Designing a minibinder against ParE

The target was the plasmid stabilization system protein ParE from an unclassified Flavobacterium, or possibly one domain of it.

Target sequence: MLKSVRWSSFASKDLSNLLDYLEAKWNKKVCLNFIEKLDHSIHQIQINPAQFPYFNASLQIRKCVITKHNSLFYRVTSTRIEILRLYDTRQNPNDFSF

Starting binder, 94 residues: MTFEEALEIVKKSGLTEAGKFILHVFFLRQLVKDFEKNPTPENKKNILQAFFVFGKAEKLPGNLETYYKLSLDIVKDEKIKEEIKKIYEEVKNQ

A model of the two together, with the target as the first chain:
């Protein structure tokens, strides 16, 4: 049975902001295509939570690249996948908290 | 866009449960922006339906709270924020 997925408040806001950006710069179809890619990446994490490398091993934070511009940061617990941040690579990742 | 249109797209999406949450966020943004731009009874009803149907999912506790907080972050008009708060309280108490 696959682990359930939980989005942090930070990650949920990251998602909302990214969808705003994609829709404003491009269109609704680009947003929907991104949503499909994001869903695929999260499903791959659920299938094998350890397949993506650590971003910060001491904090147990892993990084999954979704597109060349977007990466998903997550932690695996005994019961679930915790989505911590959805990062746009055009931002400095060292400037945001988990 | 209406809530019924958004719901139909979610149902037909073929996405996982995690992906449906993402799609809920996508449509919530649009419904909230439409309500702020044109606060008709119909657009208010769309928000209420989104909070109730999208937000009452039991798989991730706090989905309704998440959608409420996101809605407040999106809206700039204080009168509209108060309307969203009233909708949230109505749904929460059901």
């Amino acid at each position: 049975m696959l682990k359930s997925v939980r989005w942090s408040s930070f990650a949920s806001k990251d998602l909302s902001n990214l969808l705003d950006y994609l829709e404003a710069k491009w269109n609704k179809k680009v947003c929907l295509n991104f949503i499909e890619k994001l869903d695929h990446s999260i499903h791959q994490i659920q299938i094998n939570p350890a397949q993506f490398p650590y971003f910060n091993a001491s904090l147990q934070i892993r990084k999954c690249v979704i597109t060349k511009h977007n990466s998903l940061f997550y932690r695996v617990t005994s019961t679930r996948i915790e989505i911590l941040r959805l990062y746009d690579t055009r931002q400095n990742p060292n400037d945001f908290s988990f | 866009m209406t809530f019924e249109e958004a719901l139909e797209i979610v149902k037909k999406s073929g996405l996982t449960e995690a992906g449906k949450f993402i799609l809920h966020v996508f449509f919530l943004r649009q419904l909230v922006k439409d309500f702020e731009k044109n606060p008709t009874p119909e657009n208010k009803k769309n928000i209420l339906q989104a909070f109730f149907v999208f937000g009452k999912a039991e798989k991730l506790p706090g989905n309704l709270e998440t959608y409420y907080k996101l809605s407040l972050d999106i809206v700039k008009d204080e009168k509209i924020k108060e309307e969203i708060k009233k909708i949230y309280e109505e749904v929460k108490n059901q």

The site on the target comprised a strand (V5 to W7) and two helical stretches (S9 to E23 and K28 to H43). It offered nonpolar side chains such as W7, L19, L32 and I35, alongside the acidic D20, E23 and D39. The starting binder met it mainly with helix 2 and the preceding loop, plus part of helix 4. All structures and binding outcomes here were computed, not measured. Each round edited the running best and was compared with it.

Round 1. With A to R at position 18 in place, predicted binding was far weaker than for the running best. Binder A18, on helix 2, had rested against target V5, whereas the arginine variant had no reliable pose. A long, charged side chain probably could not be accommodated against that nonpolar spot. The starting design was retained.

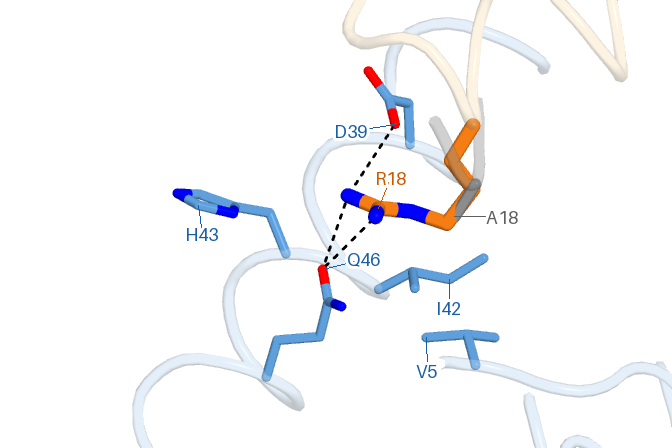
A to R at binder position 18 near target V5, D39, I42, H43 and Q46, with the old side chain gray, the new one orange and target residues blue. Here and below, any dashes link polar atoms that lie close in one sampled model; the text follows the consensus of the predictions, so the two can differ.

Round 2. The form with M to W at position 1 and G to Y at position 19 was predicted to grip the target far less tightly. Binder G19 had hydrogen-bonded through its backbone to target D39. The tyrosine instead lay against target W7, L38 and D39, and the tryptophan, at the previously unengaged N-terminus, reached target K28 and L32. The pose shifted, and binder T16 lost its hydrogen bonds to D39. New packing apparently did not repay that loss, although the two edits could not be judged separately. Both were dropped.

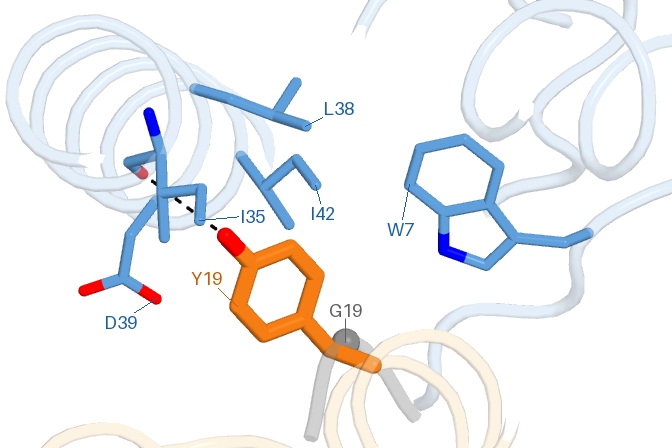
G to Y at position 19 near target W7, I35, L38, D39 and I42, with the old binder laid onto the new pose.

Round 3. The predicted grip of the variant with D to H at position 73 neither tightened nor loosened. On helix 4, binder D73 had formed a salt bridge with target K13. Histidine still touched K13 but exchanged the bridge for a hydrogen bond to target N17, seemingly an even trade. The running best stood.

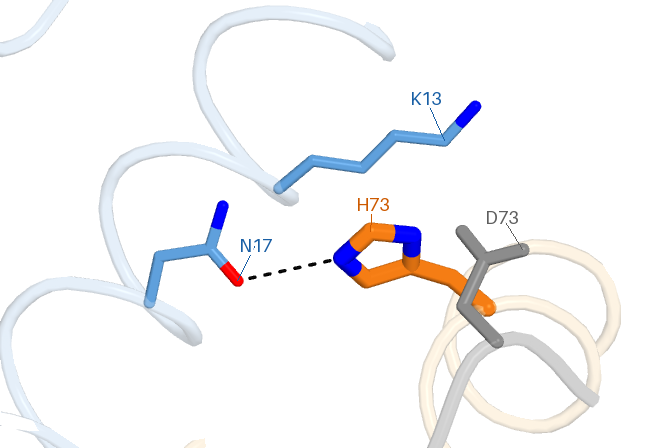
D to H at position 73, beside target K13 and N17.

Round 4. With F to M at position 26, modelled binding was weaker. Binder F26, midway along helix 2, had sat among target L19, K28, C31, L32 and I35. Methionine reached only L32 and I35, and binder R29 lost its salt bridge to target E23. A slender, flexible chain probably covered this largely nonpolar patch less well than a flat ring. Phenylalanine stayed.

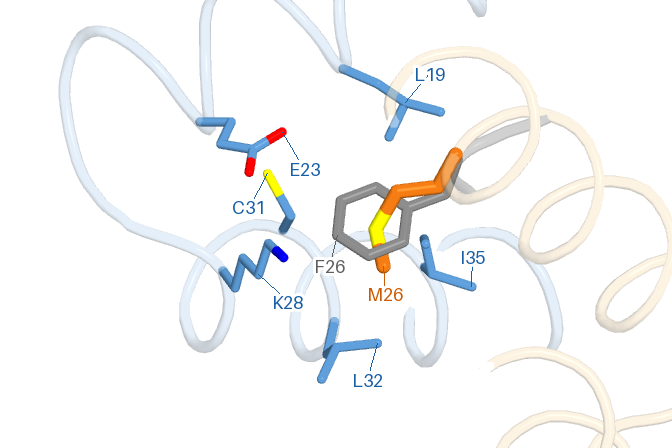
F to M at position 26, among target L19, E23, K28, C31, L32 and I35.

Round 5. The form carrying K to L at position 20 and V to N at position 25 was predicted to grip more tightly. Both positions lay on helix 2. Neither residue at position 20 had a steady target contact, and asparagine gave up the valine's packing on target L15 and S16. Binder Q30 gained contact with target K28, while binder A18 and F21 drew away from target V5 and W7. The contacts did not explain the gain, and neither edit could be credited alone. Both entered the running best.

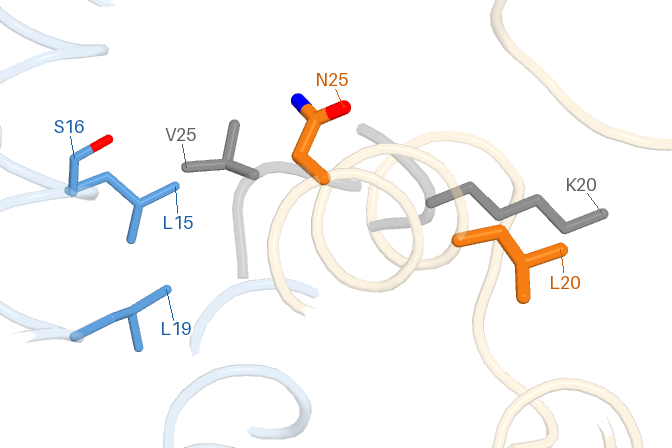
V to N at position 25 and K to L at position 20, with target L15, S16 and L19.

Round 6. With I to A at position 22, the computed grip on the target tightened. Binder I22, on helix 2, had touched target W7, L15, I35 and L38, whereas alanine touched only I35. However, binder A18 and F21 returned to target V5 and W7, and binder K33 gained a salt bridge with target E23. The smaller side chain may have let the whole helix seat better. The edit was carried forward.

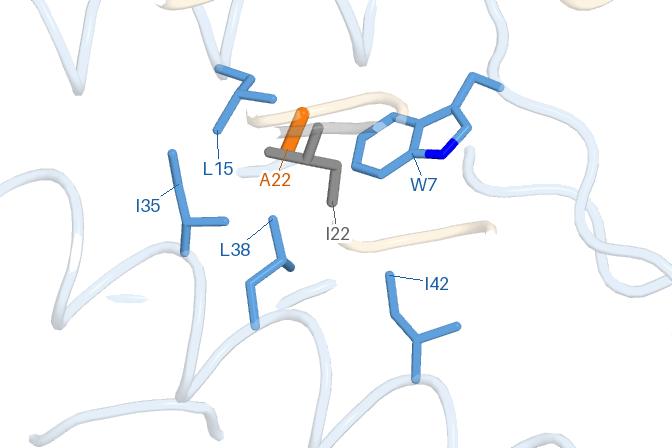
I to A at position 22, facing target W7, L15, I35, L38 and I42.

Round 7. With A to F at position 18 and F to Y at position 26 in place, predicted binding was weaker. The new phenylalanine extended the alanine's contacts with target V5 and I42 to H43 and Q46. The tyrosine lost target L32 and hydrogen-bonded to target E23, which in turn lost its links to binder Q30 and K33. The hydroxyl may have displaced those partners, but bulk at position 18 could also have been responsible. Neither edit was kept.

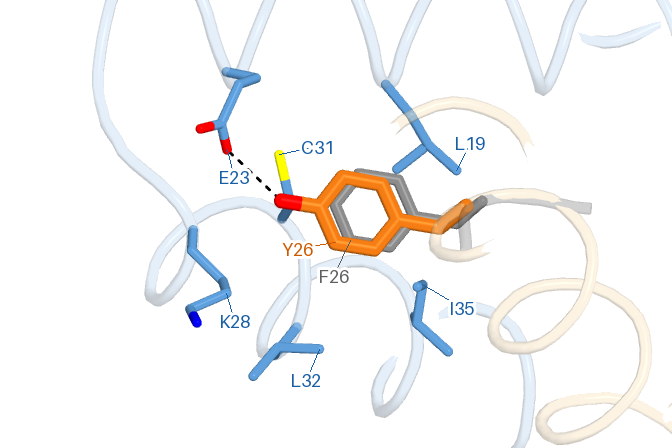
F to Y at position 26, among target L19, E23, K28, C31, L32 and I35.

Round 8. The form with V to A at position 53 was expected to grip less tightly. Neither residue at this helix 3 position made steady contact with the target. Yet on helix 4, binder N63 lost hydrogen bonds to the backbone of target V5 and W7, and binder T66 lost its bond to the W7 backbone. Valine perhaps supported the packing within the binder that positioned helix 4, and it was retained.

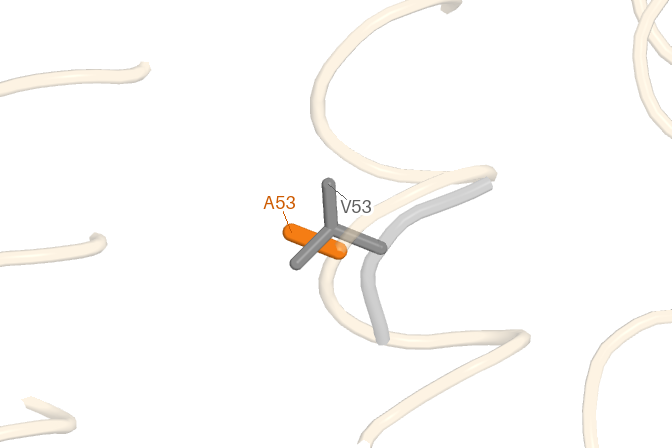
V to A at position 53, with no target residue close enough to be drawn.

Round 9. The modelled grip of the variant with V to S at position 10 was about unchanged. This helix 1 position had no steady target contact before or after. Contacts appeared elsewhere, including a backbone hydrogen bond from binder G62 to target R6, but brought no evident benefit. The edit was not adopted.

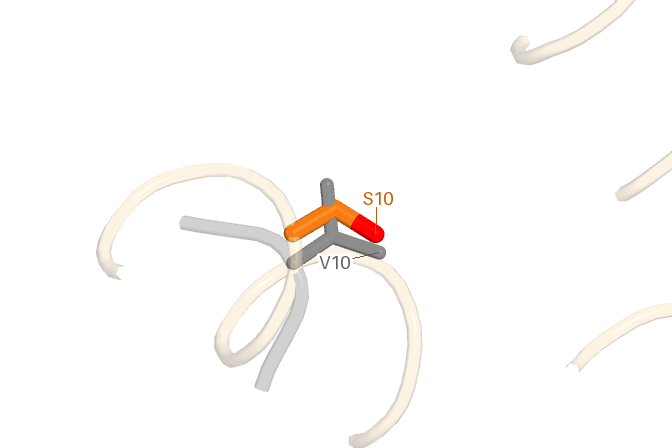
V to S at position 10, with no target residue near enough to be shown.

Round 10. With K to Y at position 33, predicted binding was far weaker. Binder K33, on helix 2, had formed salt bridges with target D20 and E23, and the tyrosine variant could not be placed with confidence. A neutral ring could not pair with those carboxylates as lysine did, which likely removed an anchor. Lysine stayed.

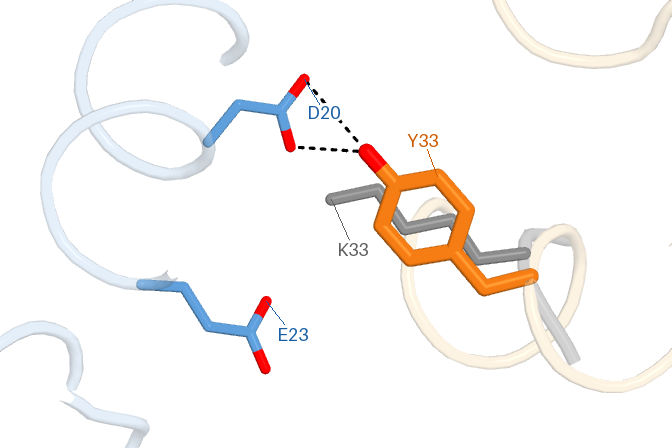
K to Y at position 33, beside target D20 and E23.

Round 11. The form with G to Y at position 19, this time alone, was predicted to grip far less tightly. Glycine's backbone had hydrogen-bonded to target D39, and with tyrosine no dependable pose emerged. Read with round 2, this suggested that helix 2 approached the target too closely here to admit a large side chain. Glycine was kept.

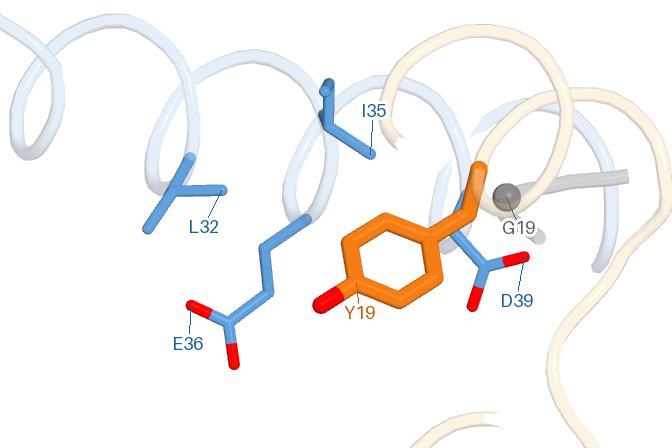
G to Y at position 19 near target L32, I35, E36 and D39, with the variant laid onto the earlier design's pose.

Round 12. The computed grip of the variant with L to V at position 23 loosened greatly. Binder L23 had only grazed target L32 and I35. Valine packed on I35, while binder A18 lost target V5. These modest changes did not account for so large a drop. Valine, shorter and less suited to helices, may have supported helix 2 poorly. The edit was discarded.

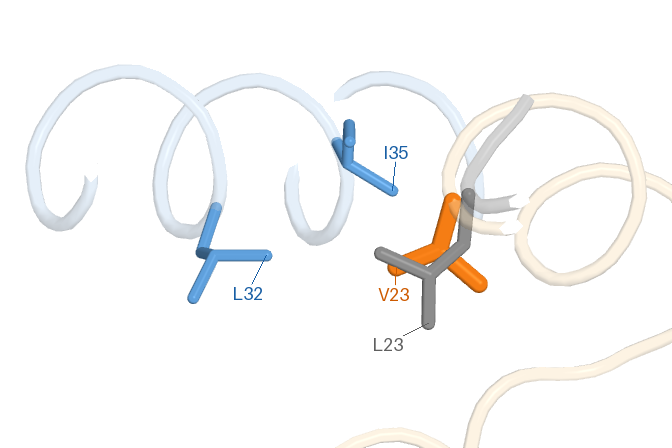
L to V at position 23, beside target L32 and I35.

Round 13. With F to L at position 27 in place, predicted binding was stronger. Binder F27, on helix 2, had just brushed target L32, and leucine made no steady target contact. Binder L23, one turn away, now packed on target I35. Trimming the ring at the interface edge may have let that neighbor settle closer. This variant became the running best.

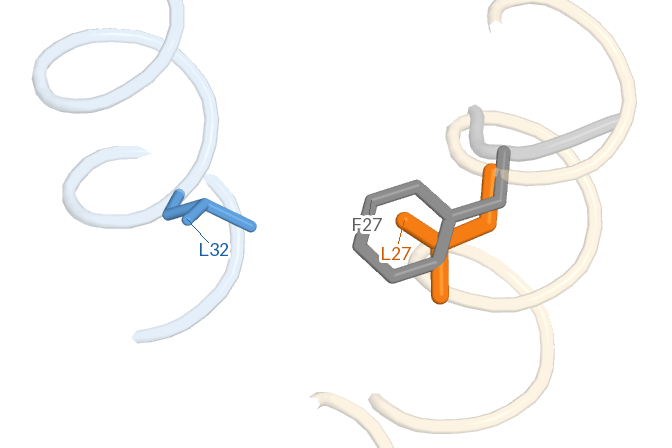
F to L at position 27, near target L32.

Round 14. The form with F to M at position 26, now made on the updated binder, was predicted to grip far less tightly. Methionine kept target K28, C31 and L32 but lost L19 and I35. Binder helix 1 gained contacts with target K28 and L32, while binder T16, A18 and L23 lost packing on target D39, V5 and I35, respectively. As in round 4, methionine seemed unable to span the patch, and it was set aside.

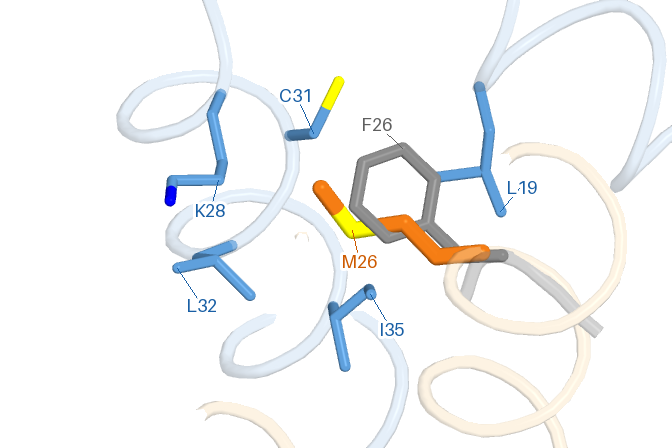
F to M at position 26, among target L19, K28, C31, L32 and I35.

Round 15. With A to E at position 57 and Y to F at position 67, the modelled grip loosened. These positions, on helices 3 and 4, had no steady target contact in either form. Helix 2 gained some contacts, but binder N63 lost its packing on target W7 and its hydrogen bonds to the V5 and W7 backbone. As in round 8, an indirect disturbance of helix 4 was plausible, though which edit mattered was unclear. Both were dropped.

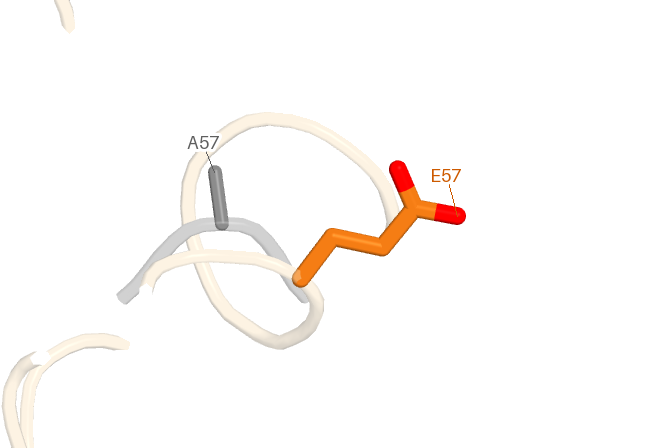
A to E at position 57, with the old binder laid onto the new pose and no target residue close enough to be drawn.

Round 16. With F to H at position 26 in place, predicted binding was weaker. Histidine held target L19, C31 and I35 but lost K28 and L32. Its smaller, more polar ring presumably matched the patch less well. Like methionine and tyrosine, it reached only part of the surface that phenylalanine had covered. The running best stood.

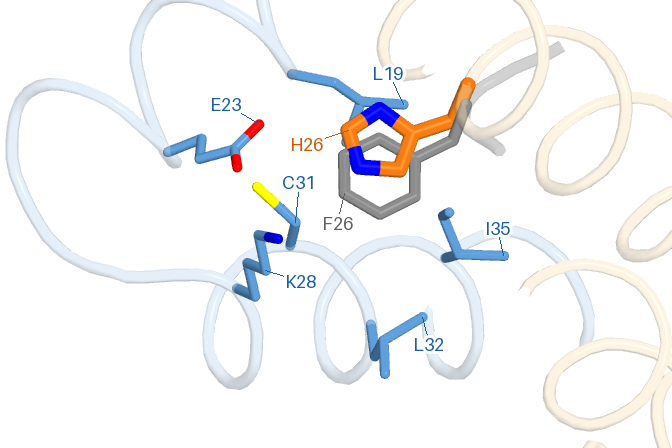
F to H at position 26, among target L19, E23, K28, C31, L32 and I35.

Round 17. The form with L to A at position 23 and L to K at position 60 was expected to grip less tightly. Alanine reduced the leucine's packing on target I35 to a light touch. Binder L60, in a loop, had skimmed target S4, V5, R6 and R80, whereas lysine made no steady contact, and binder T66 lost its hydrogen bond to R6. Either a shortened side chain at position 23 or positive charge near the target's arginines could have been the cause. Neither edit was kept.

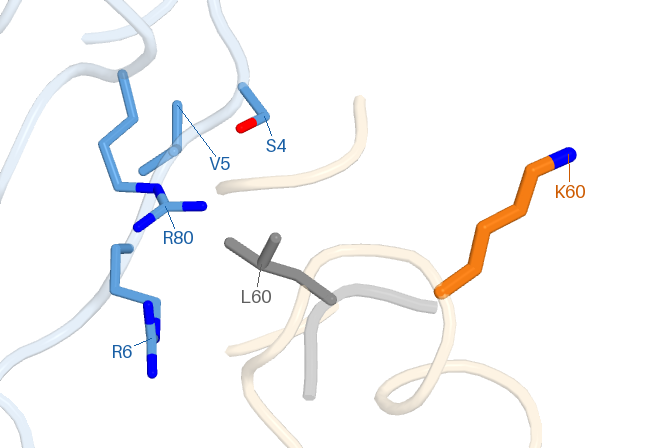
L to K at position 60, near target S4, V5, R6 and R80.

The overall best was the design from round 13, carrying K to L at position 20, I to A at position 22, V to N at position 25 and F to L at position 27. Its interface was modelled with confidence, and its predicted binding was far stronger than that of the starting design.

Final binder: MTFEEALEIVKKSGLTEAGLFALHNFLLRQLVKDFEKNPTPENKKNILQAFFVFGKAEKLPGNLETYYKLSLDIVKDEKIKEEIKKIYEEVKNQ

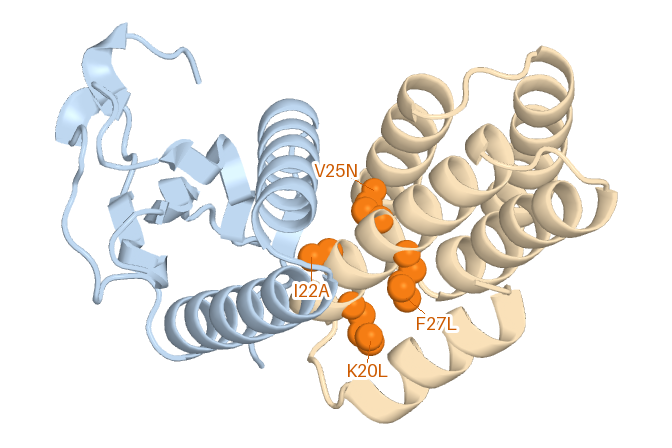
The whole final complex, with the target pale blue, the binder pale orange and the side chains that differ from the start as orange spheres.

Against this target, the predictions favored a closely seated helix 2 with a nonpolar middle and polar anchors at both ends. At one end, binder T16 and the backbone of G19 hydrogen-bonded to target D39, beside a small A18 on target V5 and I42. In the middle, binder F26 covered target L19, K28, C31, L32 and I35, while A22 and L23 rested on I35. At the other end, binder R29, Q30 and K33 supplied positive charge and hydrogen bonds for target D20 and E23. On helix 4, binder N63 and T66 hydrogen-bonded to the target's strand, whereas position 73 accepted aspartate or histidine.

The predictions disfavored large side chains at binder positions 18 and 19, every tested replacement of F26, tyrosine in place of K33 and shorter residues at position 23, although some of these were seen only in paired edits. They preferred less bulk at positions 22 and 27, and they favored leaving intact residues such as V53, which appeared to support the interface without touching the target.